The surface this antibody Fv covers is a largely helical face of a helix-turn-helix transcriptional regulator from Eubacteriales, where hydrophobic side chains lie among charged ones. Every structure here, and the effect of every change, comes from prediction rather than measurement.

Target: MISYKPLWKLLIDHNMTKTDLQRAIKCSSNTIGKMTRGETISMKNLIEICELFNCQLSDIAIIENDKKIIEND

Starting design: VH: QVQLQQPGAELVKPGASVKLSCKASGYTSIRYVLNWVKQRPGQGLEWIGNIYAHFLFINYNERFKSKATLTVDTSSSTAYMQLSSLTSDDSAVYYCARLEQGNLEGFYWGQGTLVTVSA VL: EIVMTQAAPSVPVTPGESVSISCRSSKSLLLSTGHNDLYWFLQRPGQSPQLLIYRASERASGVPDRFSGSGSGTAFTLRISRVEAEDVGVYYCLQMSVLQDTFGAGTKLELK

A model of the two together, with the target as the first chain:
């Protein structure tokens, strides 16, 4: 199951809203909605997000399993 | 290998506009961020804004929103900053710079353009 | 708005001594990725700035190991051991984010 929690934290780090992200990479509101609901999006959109932040896929999304993820921020 | 070419000087009159150029060479990708920076004589560096060339996504320092306009012409690999309604406070060196936070080798500065606003 | 503060406008130094230059931010620069998005630049007289330290602690290519960066969150230090004449200039810290970059006011390193 994919989680975009890393992306949401990265937006906070940059003082960005989800609307700022949508406008920057010019994606649809449906794409933002899919990420909010934890649904898959196109690899193109993932690449564009990584290009915006100059980061890797693992910096914006992780795979969650049955075990709880412990975060130290 | 990456170079950002700026004209050395521009002499302009108060009230006029000037369009400063920044020509990139040696780039292997159109995926880049250009920053514009002002430095008055003997003063520090002030960030004006950036442009994400491949997204055409532009951000300004609030202090410069009514002064500066950032554009890019991808066909000539040239970024521009237009400064409007020039006053003596606008006399400065203006740098363009590639400042790329995810790439240690992605930091390059132009030589700067000295803008002199003189009656 | 992120404010970057370099409290010392200048630091006099004798060649061979070590110095530290401080930079503070009004907001934590420690990204959720684990990186501090803080950069150090040197501007020598009559030249464009050049990168010294990337992400608070990594030296840029060709930068001598007598330059080191440390700190995290809101407080950062550039250390120069055994200062040489070529180190004269103004040192700037910079924070970067997608929407905004902010320079500190600069700290001038002067030979006594």
């Amino acid at each position: 199951m994919i989680s975009y929690k890393p992306l949401w934290k990265l937006l906070i780090d940059h003082n960005m809203t989800k609307t700022d992200l949508q406008r920057a990479i010019k994606c649809s509101s449906n794409t933002i909605g899919k990420m909010t609901r934890g649904e898959t999006i196109s690899m193109k959109n993932l690449i564009e997000i990584c290009e915006l932040f100059n980061c890797q896929l693992s910096d914006i999304a992780i795979i969650e399993n049955d075990k709880k993820i412990i975060e130290n921020d | 290998q990456v170079q950002l070419q700026q004209p050395g000087a521009e002499l302009v009159k108060p009230g006029a506009s000037v369009k400063l150029s920044c020509k990139a060479s040696g780039y292997t990708s159109i995926r880049y961020v250009l920053n514009w920076v002002k430095q008055r004589p003997g003063q520090g560096l002030e960030w004006i804004g950036n442009i994400y060339a491949h997204f055409l996504f532009i951000n300004y320092n609030e202090r410069f929103k009514s002064k500066a306009t950032l554009t890019v012409d991808t066909s000539s690999s040239t970024a521009y900053m237009q400064l409007s309604s020039l006053t003596s406070d606008d006399s400065a060196v203006y740098y363009c710079a590639r400042l790329e936070q995810g790439n240690l080798e992605g930091f390059y500065w132009g030589q700067g353009t000295l803008v002199t606003v003189s009656a | 708005e992120i404010v970057m503060t370099q409290a010392a406008p200048s630091v006099p130094v004798t060649p061979g001594e070590s110095v530290s230059i401080s930079c503070r931010s009004s907001k934590s620069l420690l990204l959720s990725t684990g990186h501090n998005d803080l950069y150090w630049f040197l501007q020598r007289p009559g030249q464009s700035p050049q990168l010294l330290i990337y992400r608070a602690s990594e030296r840029a290519s060709g930068v001598p190991d007598r330059f080191s960066g440390s700190g995290s969150g809101t407080a950062f230090t550039l250390r120069i051991s055994r200062v040489e004449a070529e180190d004269v200039g103004v040192y700037y810290c910079l924070q970067m984010s997608v929407l905004q970059d902010t320079f500190g006011a600069g700290t001038k390193l002067e030979l006594k």

Numbering runs sequentially along each chain, not by an antibody scheme. Binder residues carry VH or VL, and unprefixed residues are the target's. The starting design is the first running best.

We begin with VH H54P and VL V98D. The histidine grazes E51, while the valine packs against H14, M16, L52 and F53 and makes a backbone hydrogen bond to H14. In this variant, predicted recognition is far poorer. No reliable pose emerges, plausibly because a carboxylate is costly to bury in that hydrophobic patch, though the proline may also distort its loop.

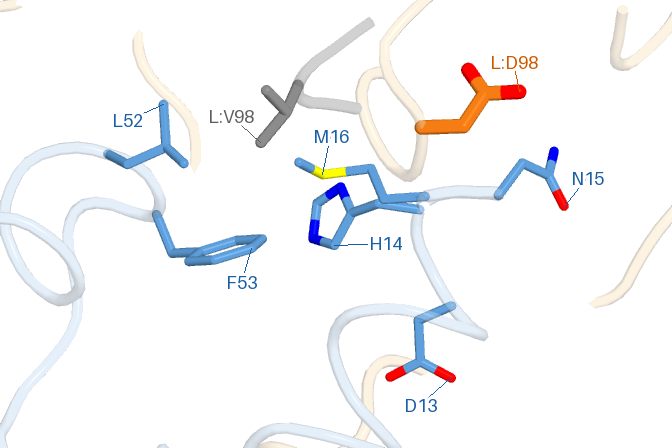
VL V98D overlaid on the earlier pose near H14, M16, L52 and F53, with the old side chain gray, the new orange and the target blue. Here and below, any dashes link polar atoms that lie close in one sampled model; only those that persist from model to model count as bonds in the text.

Next come VH E100N and Q101T, which replace residues brushing N54, with VL S32H and T33R. The serine hydrogen-bonds to D13, and the threonine rests on D59. This binder is predicted to fall far short of the running best. Its placement is uncertain, but larger side chains may not fit beside D13 and D59.

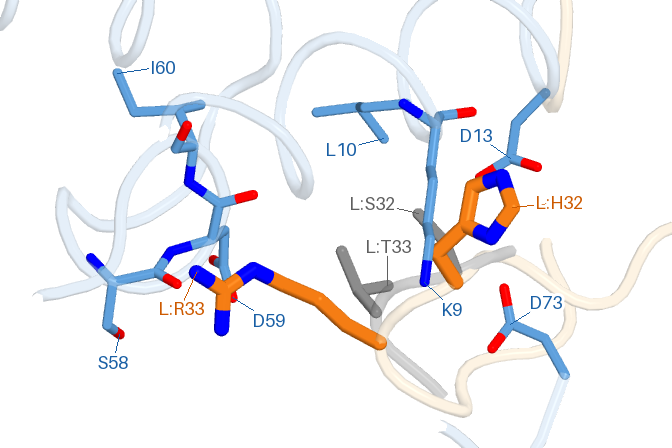
VL S32H and T33R overlaid on the earlier pose near L10, D13 and D59.

The binder is now altered by VH F55I and L56F and VL T33I and S97A. The phenylalanine spans I25, E48, E51 and L52, its backbone bonded to K26; the other three touch K26, D59 and H14, respectively. The modelled grip loosens. VL I33 adds L10 and VL A97 bonds to H14 through backbone, but VH I55 retains only E48, suggesting that this position needs a broad ring.

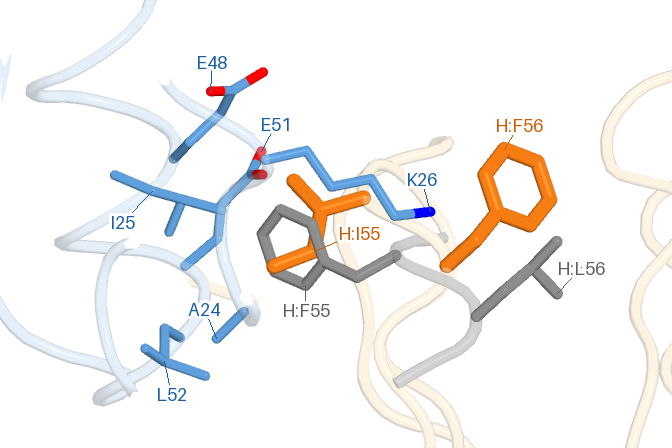
VH F55I and L56F near I25, K26, E48, E51 and L52.

Take VH R31G, F55L, F57V and G102D. Besides that same ring, they replace an arginine paired with E51, a phenylalanine on A24 and a glycine skimming N54. The computed hold is far looser, with no dependable pose. Losing two rings and a salt bridge while adding an acid near an acidic surface could all contribute.

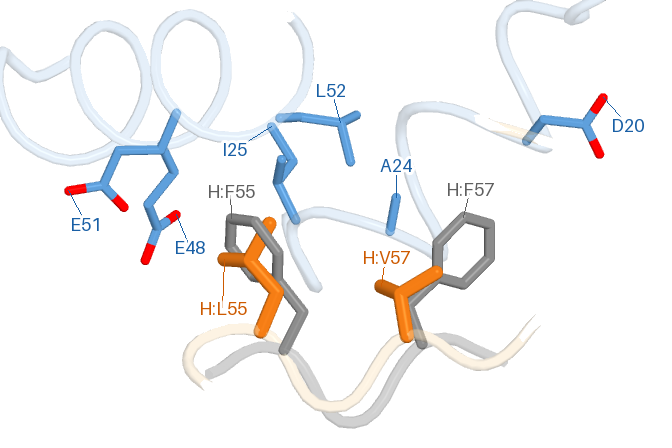
VH F55L and F57V near A24, I25, E48 and L52.

VH F57Y and VL V98S alter the ring on A24 and the valine in the hydrophobic patch. With them, the predicted complex weakens sharply and loses its defined pose. Serine probably covers the patch poorly, although the tyrosine hydroxyl may share the blame.

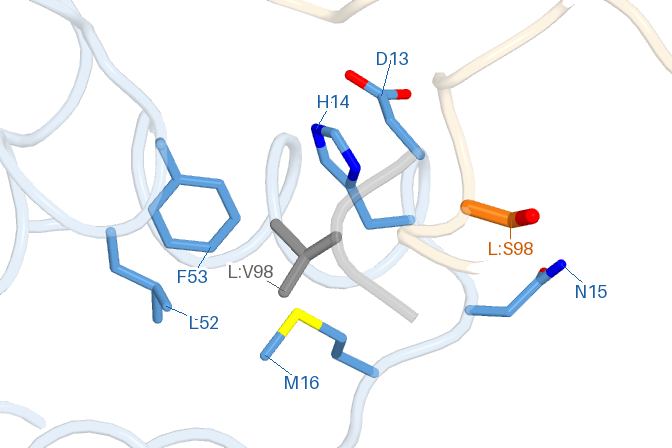
VL V98S overlaid on the earlier pose near H14, M16, L52 and F53.

VL V98Y revisits the valine alongside VL L30F, where leucine just reaches D13. Predicted recognition is much poorer, and the binder finds no settled position. If the valine is responsible, its site is selective about shape as well as polarity.

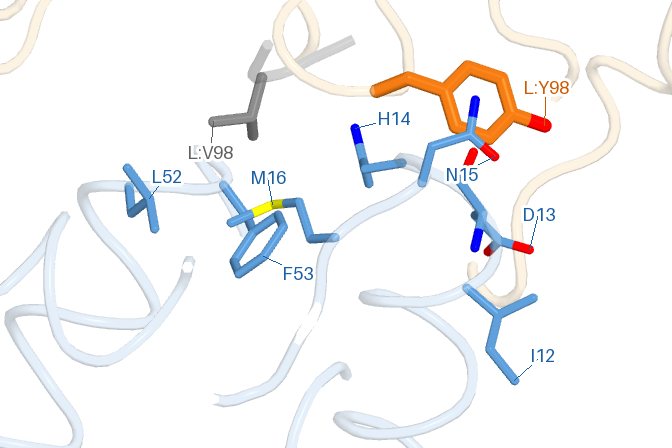
VL V98Y overlaid on the earlier pose near H14, M16, L52 and F53.

Another design carries VH I30T, H54K, F55W and Q101L. The isoleucine has no steady contact, the histidine grazes E51, the phenylalanine lies across I25 and L52, and the glutamine brushes H14, F53 and N54. It is predicted to outperform the running best by a wide margin, and replaces it, all four changes included. VH K54 forms salt bridges with E48 and E51, and VH W55 extends the ring's reach to A24. VH L104 and VL R55 also engage N54, though VL V98 loses H14. Complementary charge and broader packing are the likeliest contributors, but neither is tested alone.

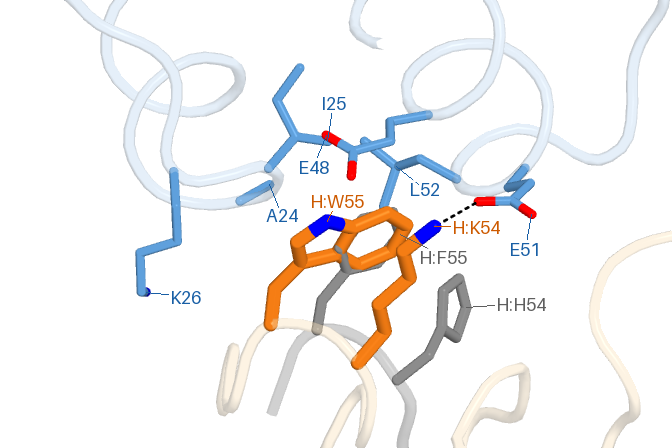
VH F55W and H54K near A24, I25, E48, E51 and L52.

On this background, VH L101F enlarges a leucine skimming E51, and VL V98G removes the side chain on M16, L52 and F53. The modelled grip slackens greatly, leaving no trustworthy pose. Glycine would leave the patch unfilled, again pointing to the valine's fit.

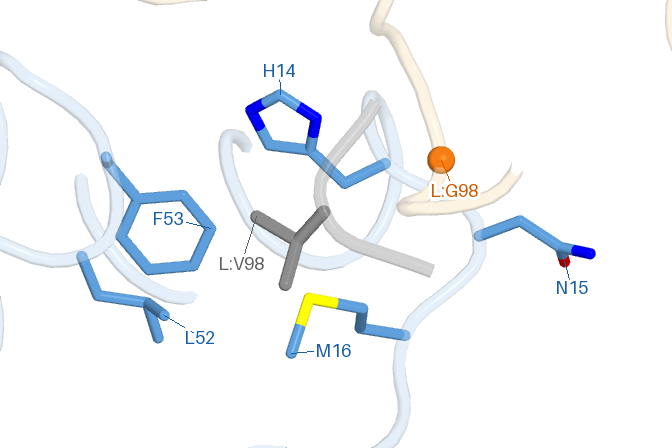
VL V98G overlaid on the earlier pose near M16, L52 and F53.

Consider VH R31K and K54F with VL S32N and S97D. The VH residues both pair with E51, the lysine also with E48, while the serines bond to D13 and graze H14, respectively. The computed hold is much looser and the pose unresolved. Removing the charge between two glutamates is one suspect, and disturbing the D13 bonds is another.

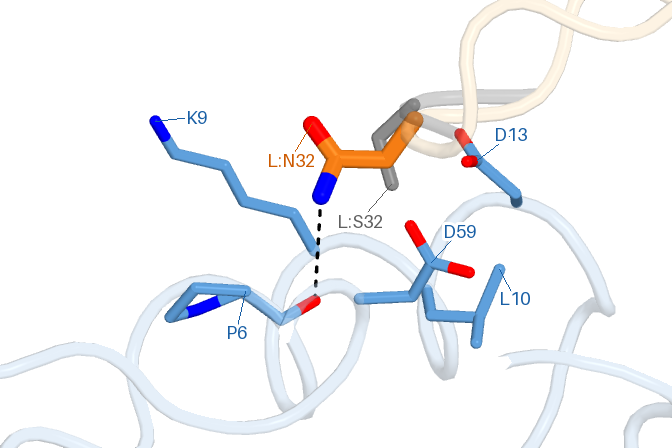
VL S32N near K9, L10, D13 and D59.

VH Y52N, F57Y and L104E come with VL S97R. The old side chains meet L52, R23 and A24, N54, and marginally H14, in that order. The predicted complex weakens greatly, with no clear docking. Each VH change makes a packing residue more polar, which may be the cost.

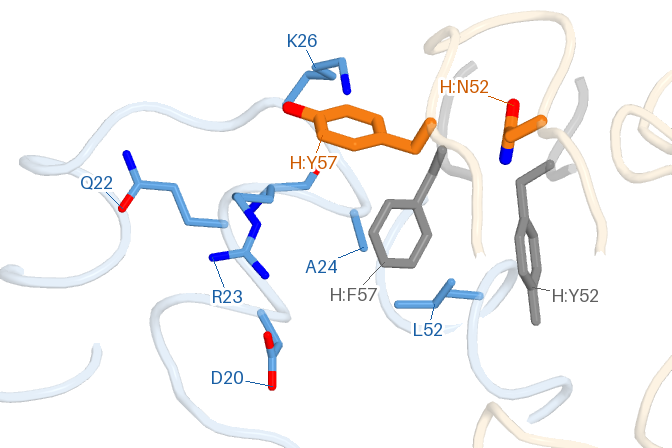
VH F57Y and Y52N overlaid on the earlier pose near R23, A24 and L52.

VL R55Y and L99F replace an arginine bonded to the N54 backbone and a leucine against M16. Predicted recognition is far poorer. The phenylalanine keeps M16 and adds D20, but the tyrosine only brushes N54, and VH F57 slips off R23. The missing hydrogen bond may matter, as may a rigid ring beside M16.

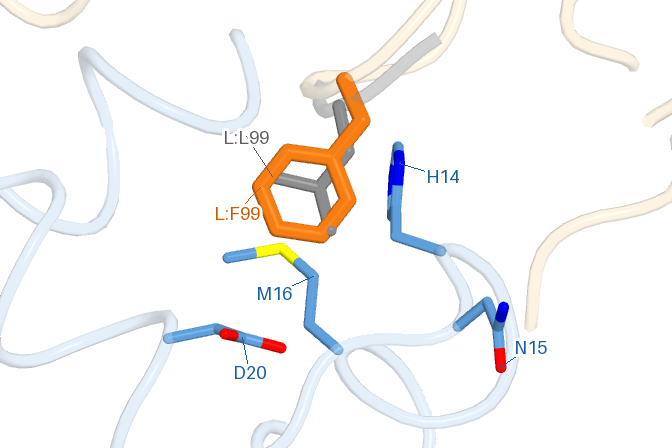
VL L99F near H14, M16 and D20.

VH G102L and VL L99M change a glycine whose backbone bonds to N54 and that same leucine on M16. This binder is predicted to outperform the running best, and both changes carry forward. VH L102 keeps the bond and packs against E51 and N54, VL M99 reaches D20 as well as M16, and VL V98 regains H14. Both new side chains seem to fill space at the rim without displacing their neighbors.

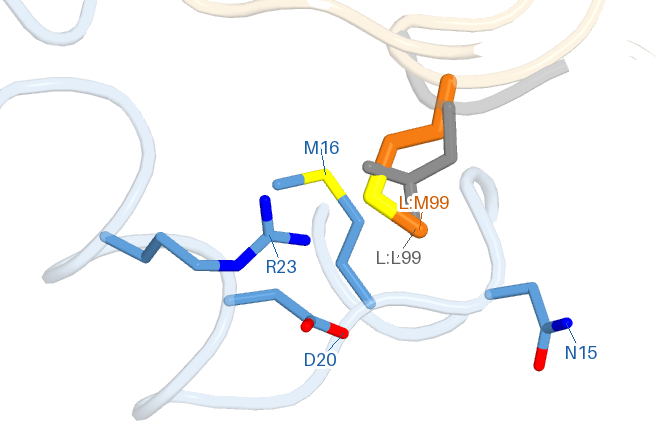
VL L99M near M16, D20 and R23.

The binder next takes VH F57I, E100Q and L102M with VL T33F. The outgoing residues lie on R23 and A24, lightly on N54, on E51 and N54, and on L10 and D59, respectively. The modelled grip loosens drastically, and no pose is convincing. Losing the VH ring or crowding L10 and D59 could explain it.

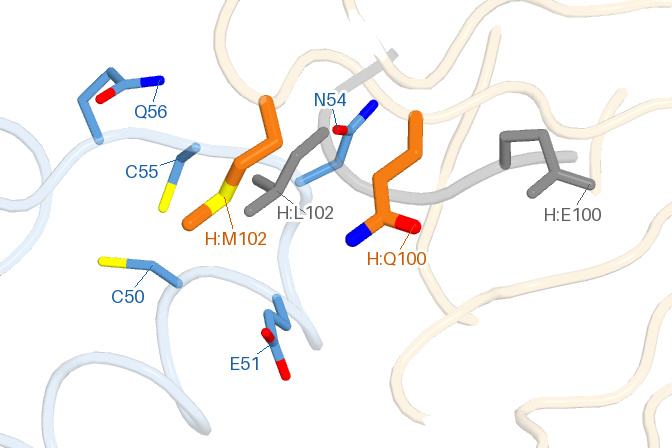
VH L102M and E100Q near C50, E51 and N54.

VH R31I and L102K replace the arginine paired with E51 and the leucine on E51 and N54. The computed hold is about the same, so the running best stands. VH I31 still packs against E51, while VH K102 takes over the salt bridge. Apparently that charge can arrive from either loop.

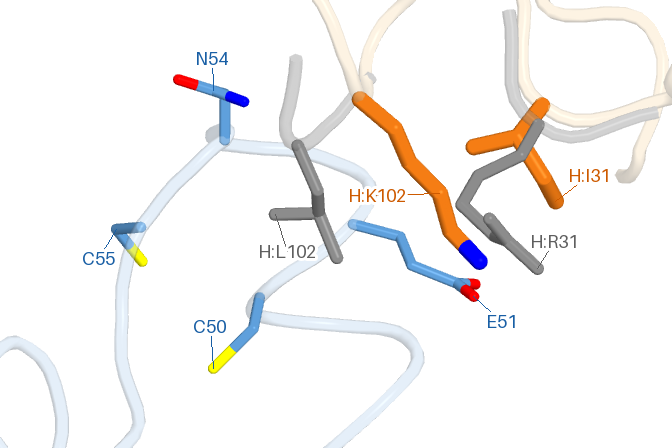
VH L102K and R31I near E51 and N54.

VH R31K and L99Q come with VL S97T and Q100S. The arginine pairs with E51, the leucine grazes N54, the serine rests on H14, and the glutamine has no steady partner. With these changes the predicted complex strengthens, and all four are kept. VH K31 preserves the salt bridge and the others' contacts barely differ, while VL K27 and VL L31 each lose a contact. The contacts do not explain this gain.

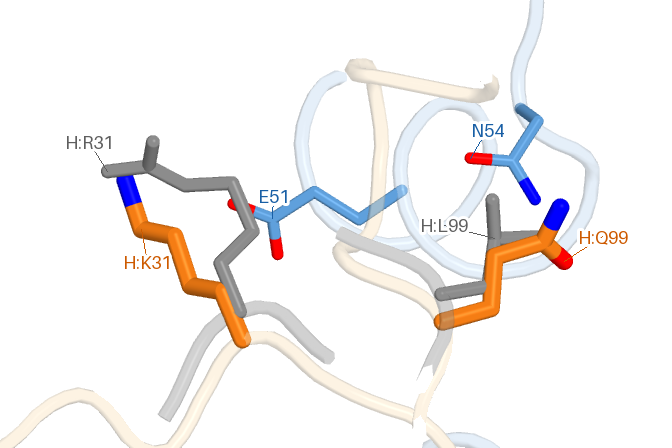
VH R31K and L99Q near E51 and N54.

That design is the best overall, with a confidently modelled interface and predicted binding far better than at the start: VH: QVQLQQPGAELVKPGASVKLSCKASGYTSTKYVLNWVKQRPGQGLEWIGNIYAKWLFINYNERFKSKATLTVDTSSSTAYMQLSSLTSDDSAVYYCARQELLNLEGFYWGQGTLVTVSA VL: EIVMTQAAPSVPVTPGESVSISCRSSKSLLLSTGHNDLYWFLQRPGQSPQLLIYRASERASGVPDRFSGSGSGTAFTLRISRVEAEDVGVYYCLQMTVMSDTFGAGTKLELK

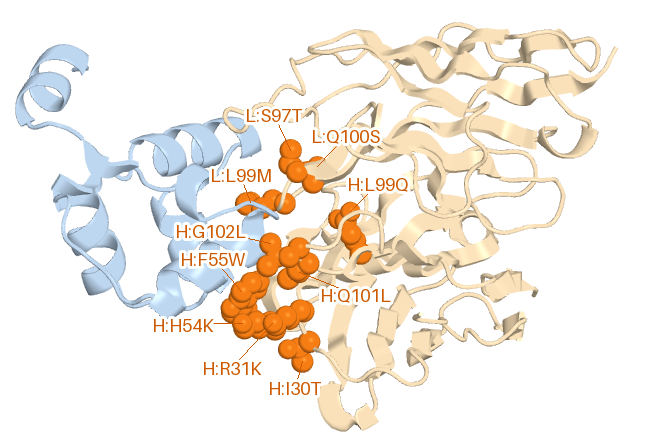
The final complex, with the target pale blue, the binder pale orange and side chains differing from the start as orange spheres.

Since changes always come in groups, each preference is an inference. The predictions favor a broad aromatic at VH 55, ideally tryptophan, over A24, I25 and L52, flanked by VH Y52 and VH F57. They favor positive charge facing E48 and E51, from lysine at VH 54 and a basic residue at VH 31 or VH 102. Valine at VL 98 suits the patch of H14, M16, L52 and F53, with methionine at VL 99 alongside. Around the edge, they favor VL S32 bonding to D13, and VL R55 with leucines at VH 102 and VH 104 against N54. They disfavor designs that shrink the VH rings, neutralize VH 54, put bulky residues at VL 32 or VL 33, or swap VL V98 for something polar, much larger or smaller.